Q: The target is Peptidase M15A C-terminal domain-containing protein, possibly just one domain of it, and the binder is an 82-residue minibinder.

Target sequence: MWVGTRRQFNGLILGGLAMVMITKNFSVDEMMCHCGCGEDSMDMDFMDILQNIREDMNRPLKISSGVRCAEHNSVVSSTGIFGPHVPRKEGTMASDILISGADALRLVDIARKHGISGVGISQRGPHAKRFIHIDTLSDEKHPRPTMWSY

Starting design: QDFGDGMSDEEKRAAIRAARREVRAKERALDEEAEGDPARRSKPRRARRRIAVYEKLRKKYAKLEEFDQFLAYLIYRARRDL

Structure prediction before any mutation:
């Protein structure tokens, strides 16, 4: 089962490593920018929604992307410096979840019920690369609610 | 650590939402004070003030385990600005 650890955060050292949890099931490590820059700021309202979705899905959610700093986002996406994964003042308000088929459809239904306003669909090609993008953006460059496909 | 015997999952979620609204309100108050006072605008001073608020709220809401975890993360993040 893919779940966050039950270990306490802040002040617990386990074998010389500290696992920093943002919520019960999601760690800093899985949400942080993959480029190695250290950016890991996630918006807490979004993270509460993501945790509630995880609980209602009743299965682990594999995160392929949370934070993307502006530089990393420009390498992996065409959305530019205001892309959904680029952190705002309060943090990143988006996540990509590796999921396909009936579970992807169920994820979208549950996510919408919890207040997700932006949904990106990537369900073509190899199953291992299929994902659903979710976000709570509401700015002028990202009118919501909406859905799109890649 | 449970938040009182007999609370439903929905009641626990509602309590966490209310506690998070308090965090947001206190953060806004700190931001407004910093806008009006140049001495409070430096990154480390803002971080110390946020940490003090979060630590006080951790004591107030110690029995809400998931909320305490949120506050621990916020303290972790604020310490980067010290």
């Amino acid at each position: 089962m893919w779940v966050g650890t039950r270990r306490q955060f802040n002040g617990l050292i386990l074998g010389g490593l500290a696992m920093v949890m943002i919520t019960k099931n999601f760690s800093v490590d899985e949400m942080m920018c993959h480029c190695g820059c250290g950016e890991d700021s996630m918006d807490m309202d979004f993270m509460d929604i993501l945790q509630n979705i995880r609980e209602d899905m009743n299965r682990p959610l594999k995160i392929s992307s949370g934070v993307r700093c502006a530089e990393h986002n420009s390498v992996v996406s065409s959305t530019g410096i205001f892309g959904p994964h680029v952190p705002r003042k309060e943090g990143t308000m988006a996540s990509d979840i590796l999921i396909s088929g009936a579970d992807a459809l169920r994820l979208v239904d549950i996510a919408r019920k919890h207040g997700i306003s932006g949904v990106g669909i990537s369900q073509r090609g190899p199953h291992a690369k299929r994902f659903i993008h979710i976000d709570t953006l509401s700015d002028e460059k990202h009118p919501r609610p909406t859905m799109w496909s890649y | 650590q449970d938040f009182g015997d007999g609370m439903s999952d929905e009641e626990k979620r509602a309590a966490i939402r209310a506690a998070r609204r308090e965090v947001r309100a206190k953060e806004r108050a700190l931001d407004e004070e910093a806008e009006g006072d140049p001495a409070r605008r430096s990154k480390p001073r803002r971080a110390r003030r946020r940490i003090a608020v979060y630590e006080k709220l951790r004591k107030k809401y110690a029995k809400l385990e998931e909320f305490d975890q949120f506050l621990a993360y916020l303290i972790y993040r604020a310490r980067r600005d010290l």

How does this design sit on the target?

A: Every structure here is computed, and each effect on binding is a prediction drawn from the modelled interface rather than a measurement.

The binder uses its first and third helices. From helix 1, R13, R20 and R24 form salt bridges along an acidic stretch of the target, made of D43, D45, D48, E55 and D56. From helix 3, F70, Y73 and Y76 cover the target's hydrophobic V20, I22, V28 and M44, while the binder's R77 and R80 reach the target loop around D40.

Q: With that as the working design, what does R24G/R80E do?

A: Binder R24 pairs with target D43 and D45, and binder R80 with target D40 and the backbone of G38. The variant is predicted to be severely damaging, and it cannot be placed reliably on the target. Both mutations remove positive charge facing acidic residues, and glycine may also loosen the helix, but their effects cannot be separated.

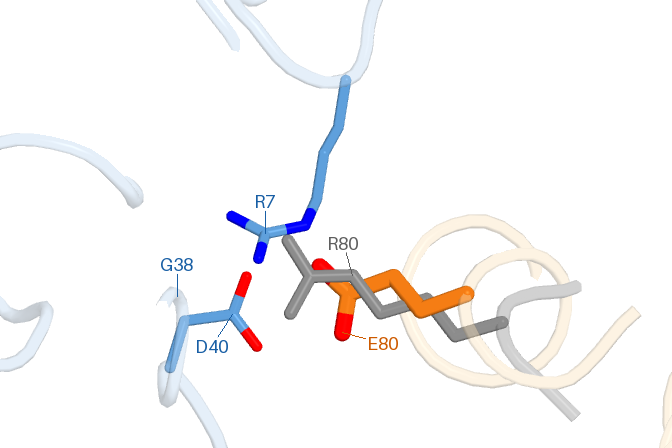
R80E near target R7, G38 and D40, with the old side chain in gray, the new one in orange and target residues in blue. Dashes in these pictures mark polar contacts in a single prediction; the discussion ignores those that don't recur across predictions.

Q: What about Y73A?

A: Binder Y73 rests against target I22 and V28 and hydrogen-bonds to the backbone of D40 and M42. Alanine is predicted to be highly damaging, leaving the binding mode uncertain. A methyl group presumably replaces neither the ring's packing nor the hydroxyl's bonds.

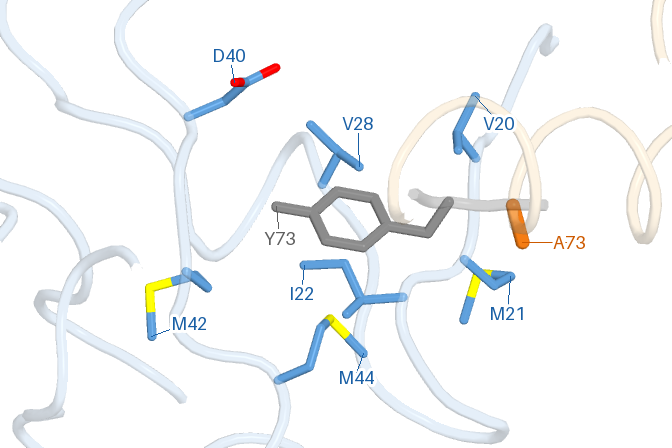
Y73A with target I22, V28, D40 and M42.

Q: How does R20Q/R80L fare?

A: Binder R20 lies against target D48 in a salt bridge, and binder R80 holds the target's G38 and D40. This pair is predicted to be damaging. No dependable pose emerges, so the loss of charge pairing at either site is only a plausible explanation.

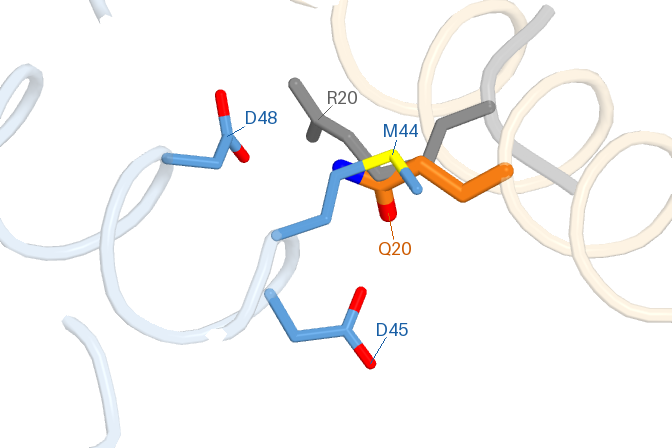
R20Q beside target M44, D45 and D48.

Q: And Y73I?

A: This again replaces the tyrosine that links target I22 and V28 to the backbone of the D40 loop. It is predicted to be severely damaging, with no clear placement of the binder. Hydrophobic character alone seems insufficient, perhaps because isoleucine is shorter and its side chain cannot hydrogen-bond.

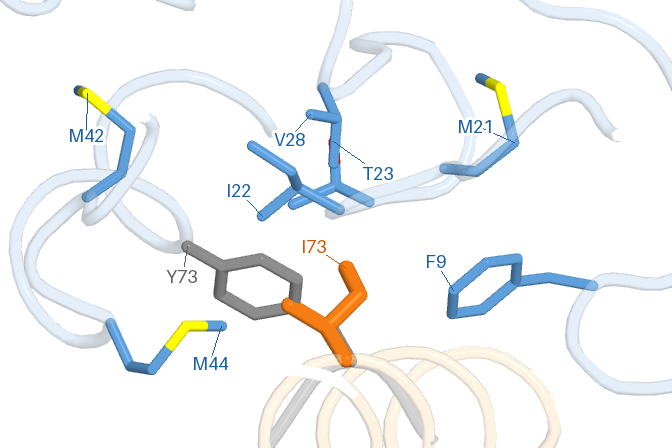
Y73I laid onto the earlier design's pose, near target I22, V28, M42 and M44.

Q: What happens with R20K/L74E?

A: Binder R20 pairs with target D48, while binder L74 only grazes target M44. The variant is predicted to be tolerated, with essentially no change, so the working design stays as it is.

K20 keeps the bridge to target D48, and E74 remains at the fringe of target M44. Elsewhere, bridges to target D45, D56 and K89 disappear, while the binder gains packing on D40 and hydrogen bonds to the backbone of M21 and E90. The retained positive charge and these offsetting changes may explain the even result.

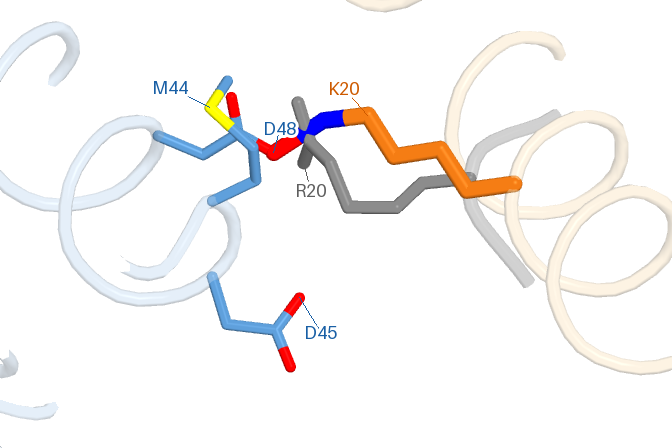
R20K beside target M44, D45 and D48.

Q: What does Y76F do?

A: Binder Y76 sits against target V20 and hydrogen-bonds to D40. Phenylalanine is predicted to be tolerated, about level with the working design, and is not carried forward. The hydrogen bond goes, but the ring contacts target V20 and V28, suggesting that the hydroxyl is dispensable here.

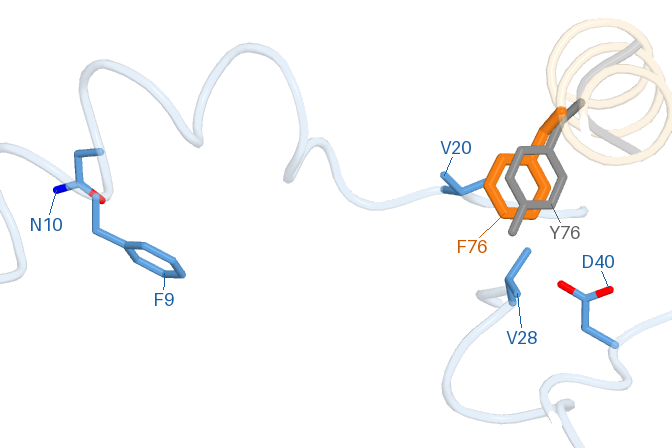
Y76F with target V20, V28 and D40.

Q: How about E66R/Q69E?

A: Binder E66, in a loop, puts its negative charge near target E55. Binder Q69 leans on target T23 and hydrogen-bonds to the backbone of K24. Together the mutations are predicted to be strongly advantageous, and this variant becomes the working design.

R66 now lies against target K24 and E55 and forms a salt bridge with E55. E69 still touches target T23 but lacks the backbone bond. Binder R13 also gains a hydrogen bond to target N52, while binder D31 loses its bridge to target K89. Turning repulsion into attraction is the likeliest reason for the gain, although neither mutation is seen alone.

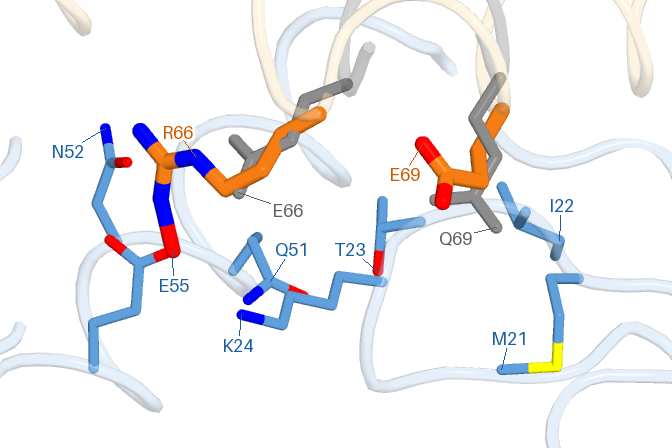
E66R/Q69E with target T23, K24, N52 and E55.

Q: On that background, what does Y76L do?

A: Binder Y76 now covers target V20, V28 and D40, still hydrogen-bonding to D40. Leucine is predicted to be very damaging. It keeps only the V20 contact, and the binder also loses R66's packing on target K24 and R80's bond to target G38. Given the earlier tolerance of phenylalanine, this surface probably needs a broad, flat ring.

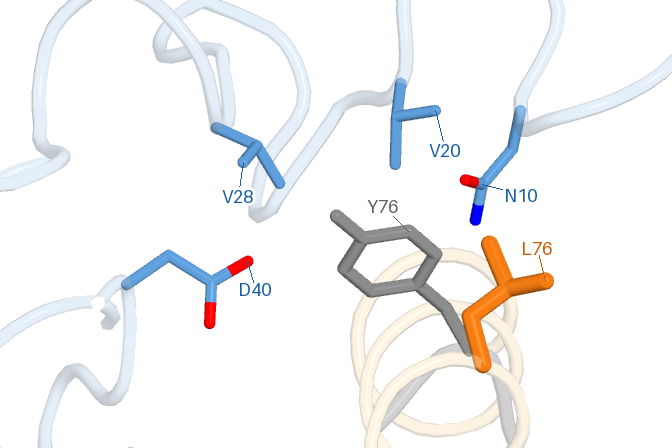
Y76L with target N10, V20, V28 and D40.

Q: And R13I?

A: Binder R13 bridges to target E55 and D56, and both touches and hydrogen-bonds to N52. The mutation is predicted to be severely damaging, and the binder's position becomes uncertain. A short hydrocarbon side chain likely has little to offer this polar, acidic patch.

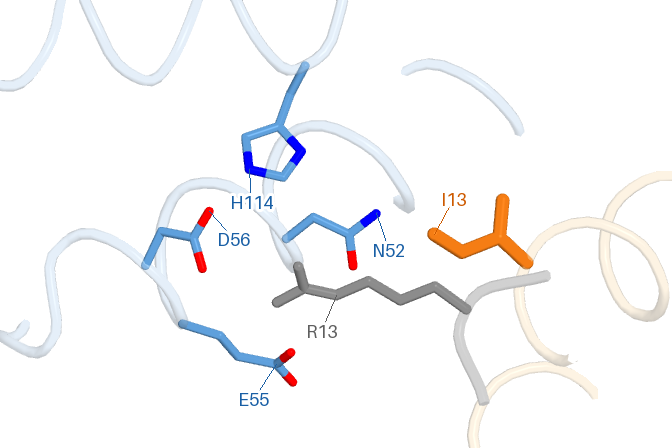
R13I near target N52, E55, D56 and H114.

Q: What is the prediction for Y73F?

A: In the working design, Y73 nestles among target I22, V28 and M44 and bonds to the backbone of D40 and M42. Removing just its hydroxyl is predicted to be highly damaging, with no trustworthy pose. Alanine, isoleucine and phenylalanine all lack that group, which points to the backbone hydrogen bonds as an anchor. The same mutation is tolerated at binder position 76, so neighbouring tyrosines can have quite different jobs.

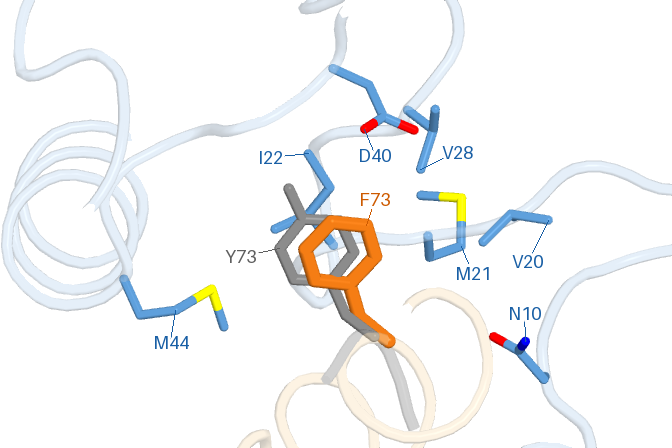
Y73F with target I22, V28, D40 and M44.

Q: What about L74Y?

A: Binder L74 makes only glancing contact with target M44. Tyrosine there is predicted to be damaging. It packs more fully against M44, so the contacts do not explain the result.

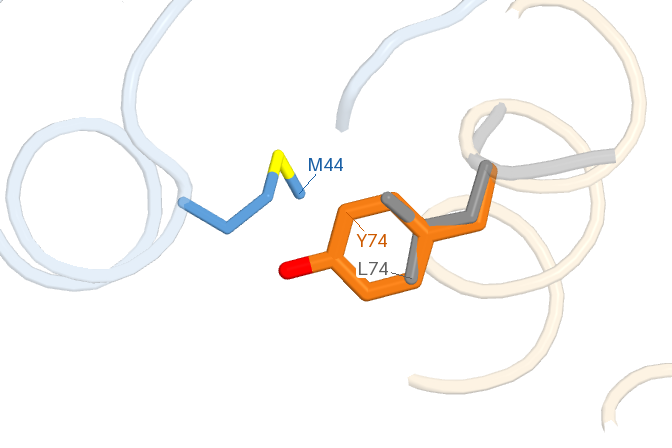
L74Y beside target M44.

Q: How does R13N compare with the working design?

A: It replaces the arginine that spans target N52, E55 and D56, and it is predicted to be strongly damaging. N13 only brushes N52, and its salt bridges are gone. Binder R66 shifts its packing from target K24 and E55 to Q51, and binder E69 gains a bond to the backbone of target K24. Taken with isoleucine, this suggests that position 13 needs length and positive charge, which polarity alone cannot replace.

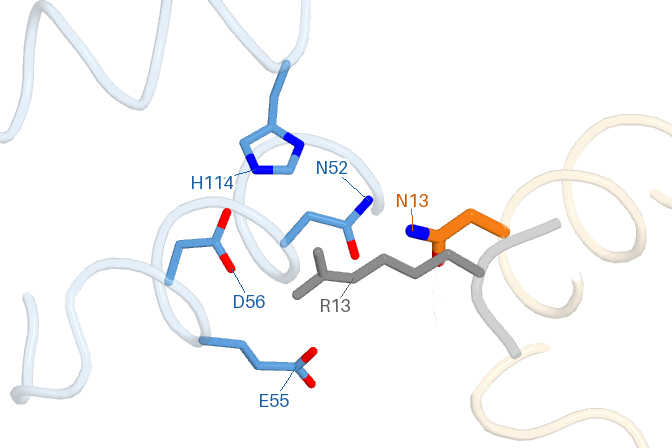
R13N near target N52, E55 and D56.

Q: What does F70W do?

A: Binder F70 lies against target T23, M44 and D48. Tryptophan is predicted to be very damaging. It keeps M44 but trades the other contacts for target I22, D43 and M47, while binder R66 comes away from target K24. The larger ring may fit only in an orientation that disturbs its neighbours.

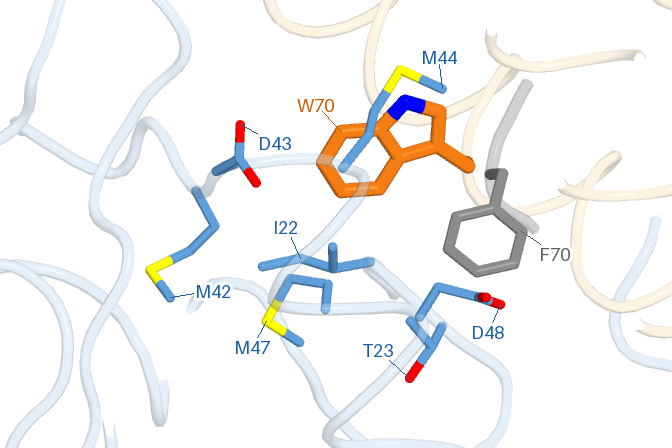
F70W with target I22, T23, D43, M44, M47 and D48.

Q: And R20Y/R77K?

A: Binder R20 runs along target M44, D45 and D48, pairing with both aspartates. Binder R77 contacts target S41 and hydrogen-bonds to it and to the backbone of M42. The combination is predicted to be severely damaging and yields no reliable pose. Tyrosine gives up the charge, and lysine lacks arginine's spread of hydrogen-bond donors, so either or both could be responsible.

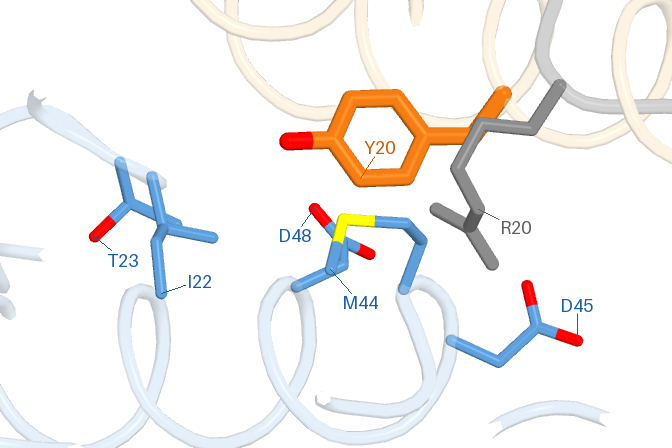
R20Y near target M44, D45 and D48.

Q: What happens with F70Q?

A: This replaces the ring that touches target T23, M44 and D48. Glutamine is predicted to be advantageous, and it joins E66R/Q69E in the working design. Q70 still rests on target M44 and adds a hydrogen bond to D48. The position borders both hydrophobic and acidic surface, where a slim polar side chain probably fits better than either aromatic ring.

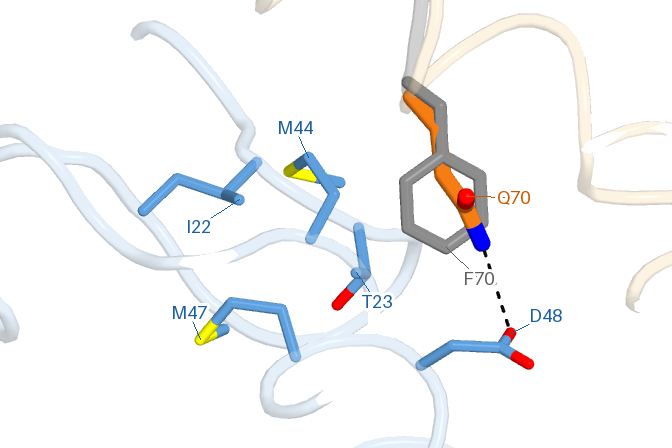
F70Q with target T23, M44 and D48.

Q: How does R66E/Y76R fare from there?

A: Binder R66 now bridges to target D48 and E55 and hydrogen-bonds to N52, while binder Y76 covers target V20, V28 and D40. Changing both is predicted to be highly damaging.

The binder shifts, with E66 against target K24 and once more near the like charge of E55, and R76 scarcely reaching target L17 and V20. Helix 1 picks up contacts along the acidic stretch, but binder R13 loses its bond to target N52 and binder E69 leaves target T23. Restored repulsion and lost ring packing may both contribute.

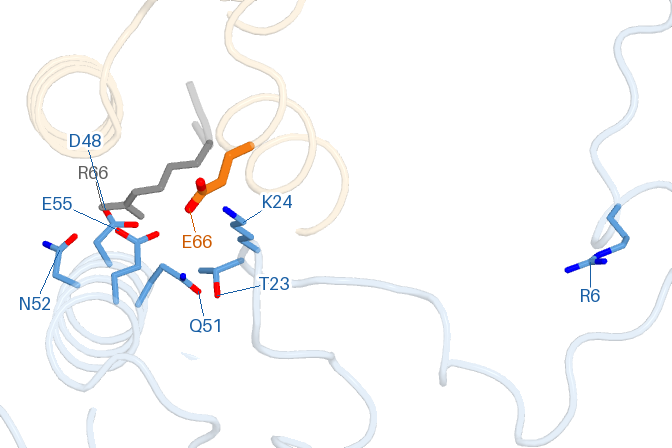
R66E with target K24, D48, N52 and E55.

Q: What about D68P/Y76S?

A: Binder D68 has no consistent contact with the target, whereas binder Y76 lies over target V20, V28 and D40. This variant is predicted to be strongly damaging. Neither new residue holds a lasting contact, the binder moves, and its E69 loses target T23. Serine probably leaves the hydrophobic patch uncovered and proline may distort helix 3, though their shares are unknown.

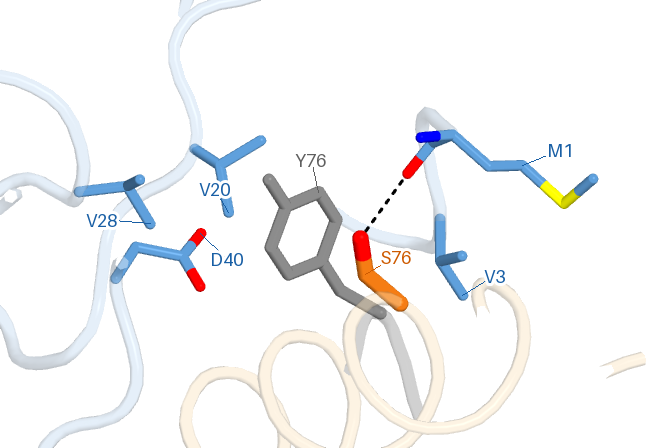
Y76S near target V20, V28 and D40.

Q: And R20D/Y76R?

A: Binder R20 now touches target M44 and forms a salt bridge with D45, and binder Y76 has the same hold on target V20, V28 and D40. The pair is predicted to be severely damaging, with no convincing placement. Aspartate would face an acidic surface and arginine would replace a well-packed ring, so either could account for it.

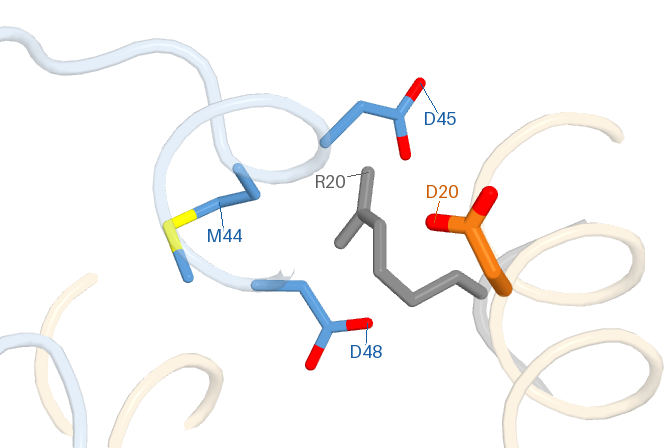
R20D laid onto the earlier design's pose, beside target M44, D45 and D48.

Q: Which design comes out best overall?

A: It is the one carrying E66R/Q69E/F70Q. That combination is predicted to be strongly advantageous over the start, and its interface is modelled with confidence.

Final design: QDFGDGMSDEEKRAAIRAARREVRAKERALDEEAEGDPARRSKPRRARRRIAVYEKLRKKYAKLERFDEQLAYLIYRARRDL

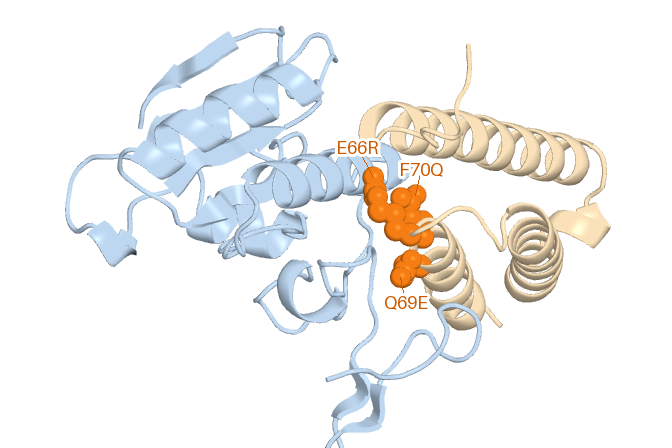
The whole final complex, with the target in pale blue, the binder in pale orange and the side chains that differ from the start as orange spheres.

Q: What does this target want from a binder?

A: The predictions favor an aromatic centre flanked by long, positively charged side chains. At binder position 73 they favor tyrosine, with its ring on target I22, V28 and M44 and its hydroxyl available to the loop backbone. Position 76 appears to need an aromatic ring over target V20 and V28, with phenylalanine tolerated in the starting design. At position 70 they prefer glutamine, which touches target M44 while bonding to D48.

Around that centre, they favor arginine at binder position 13, facing target E55 and D56. Arginines at 20, 24, 66, 77 and 80 also look useful, and lysine may serve at 20, though that evidence comes from paired mutations.

They argue against placing acids opposite the target's acids, shortening R13, removing the hydroxyl of Y73 or the ring of Y76, and adding bulk at binder positions 70 or 74.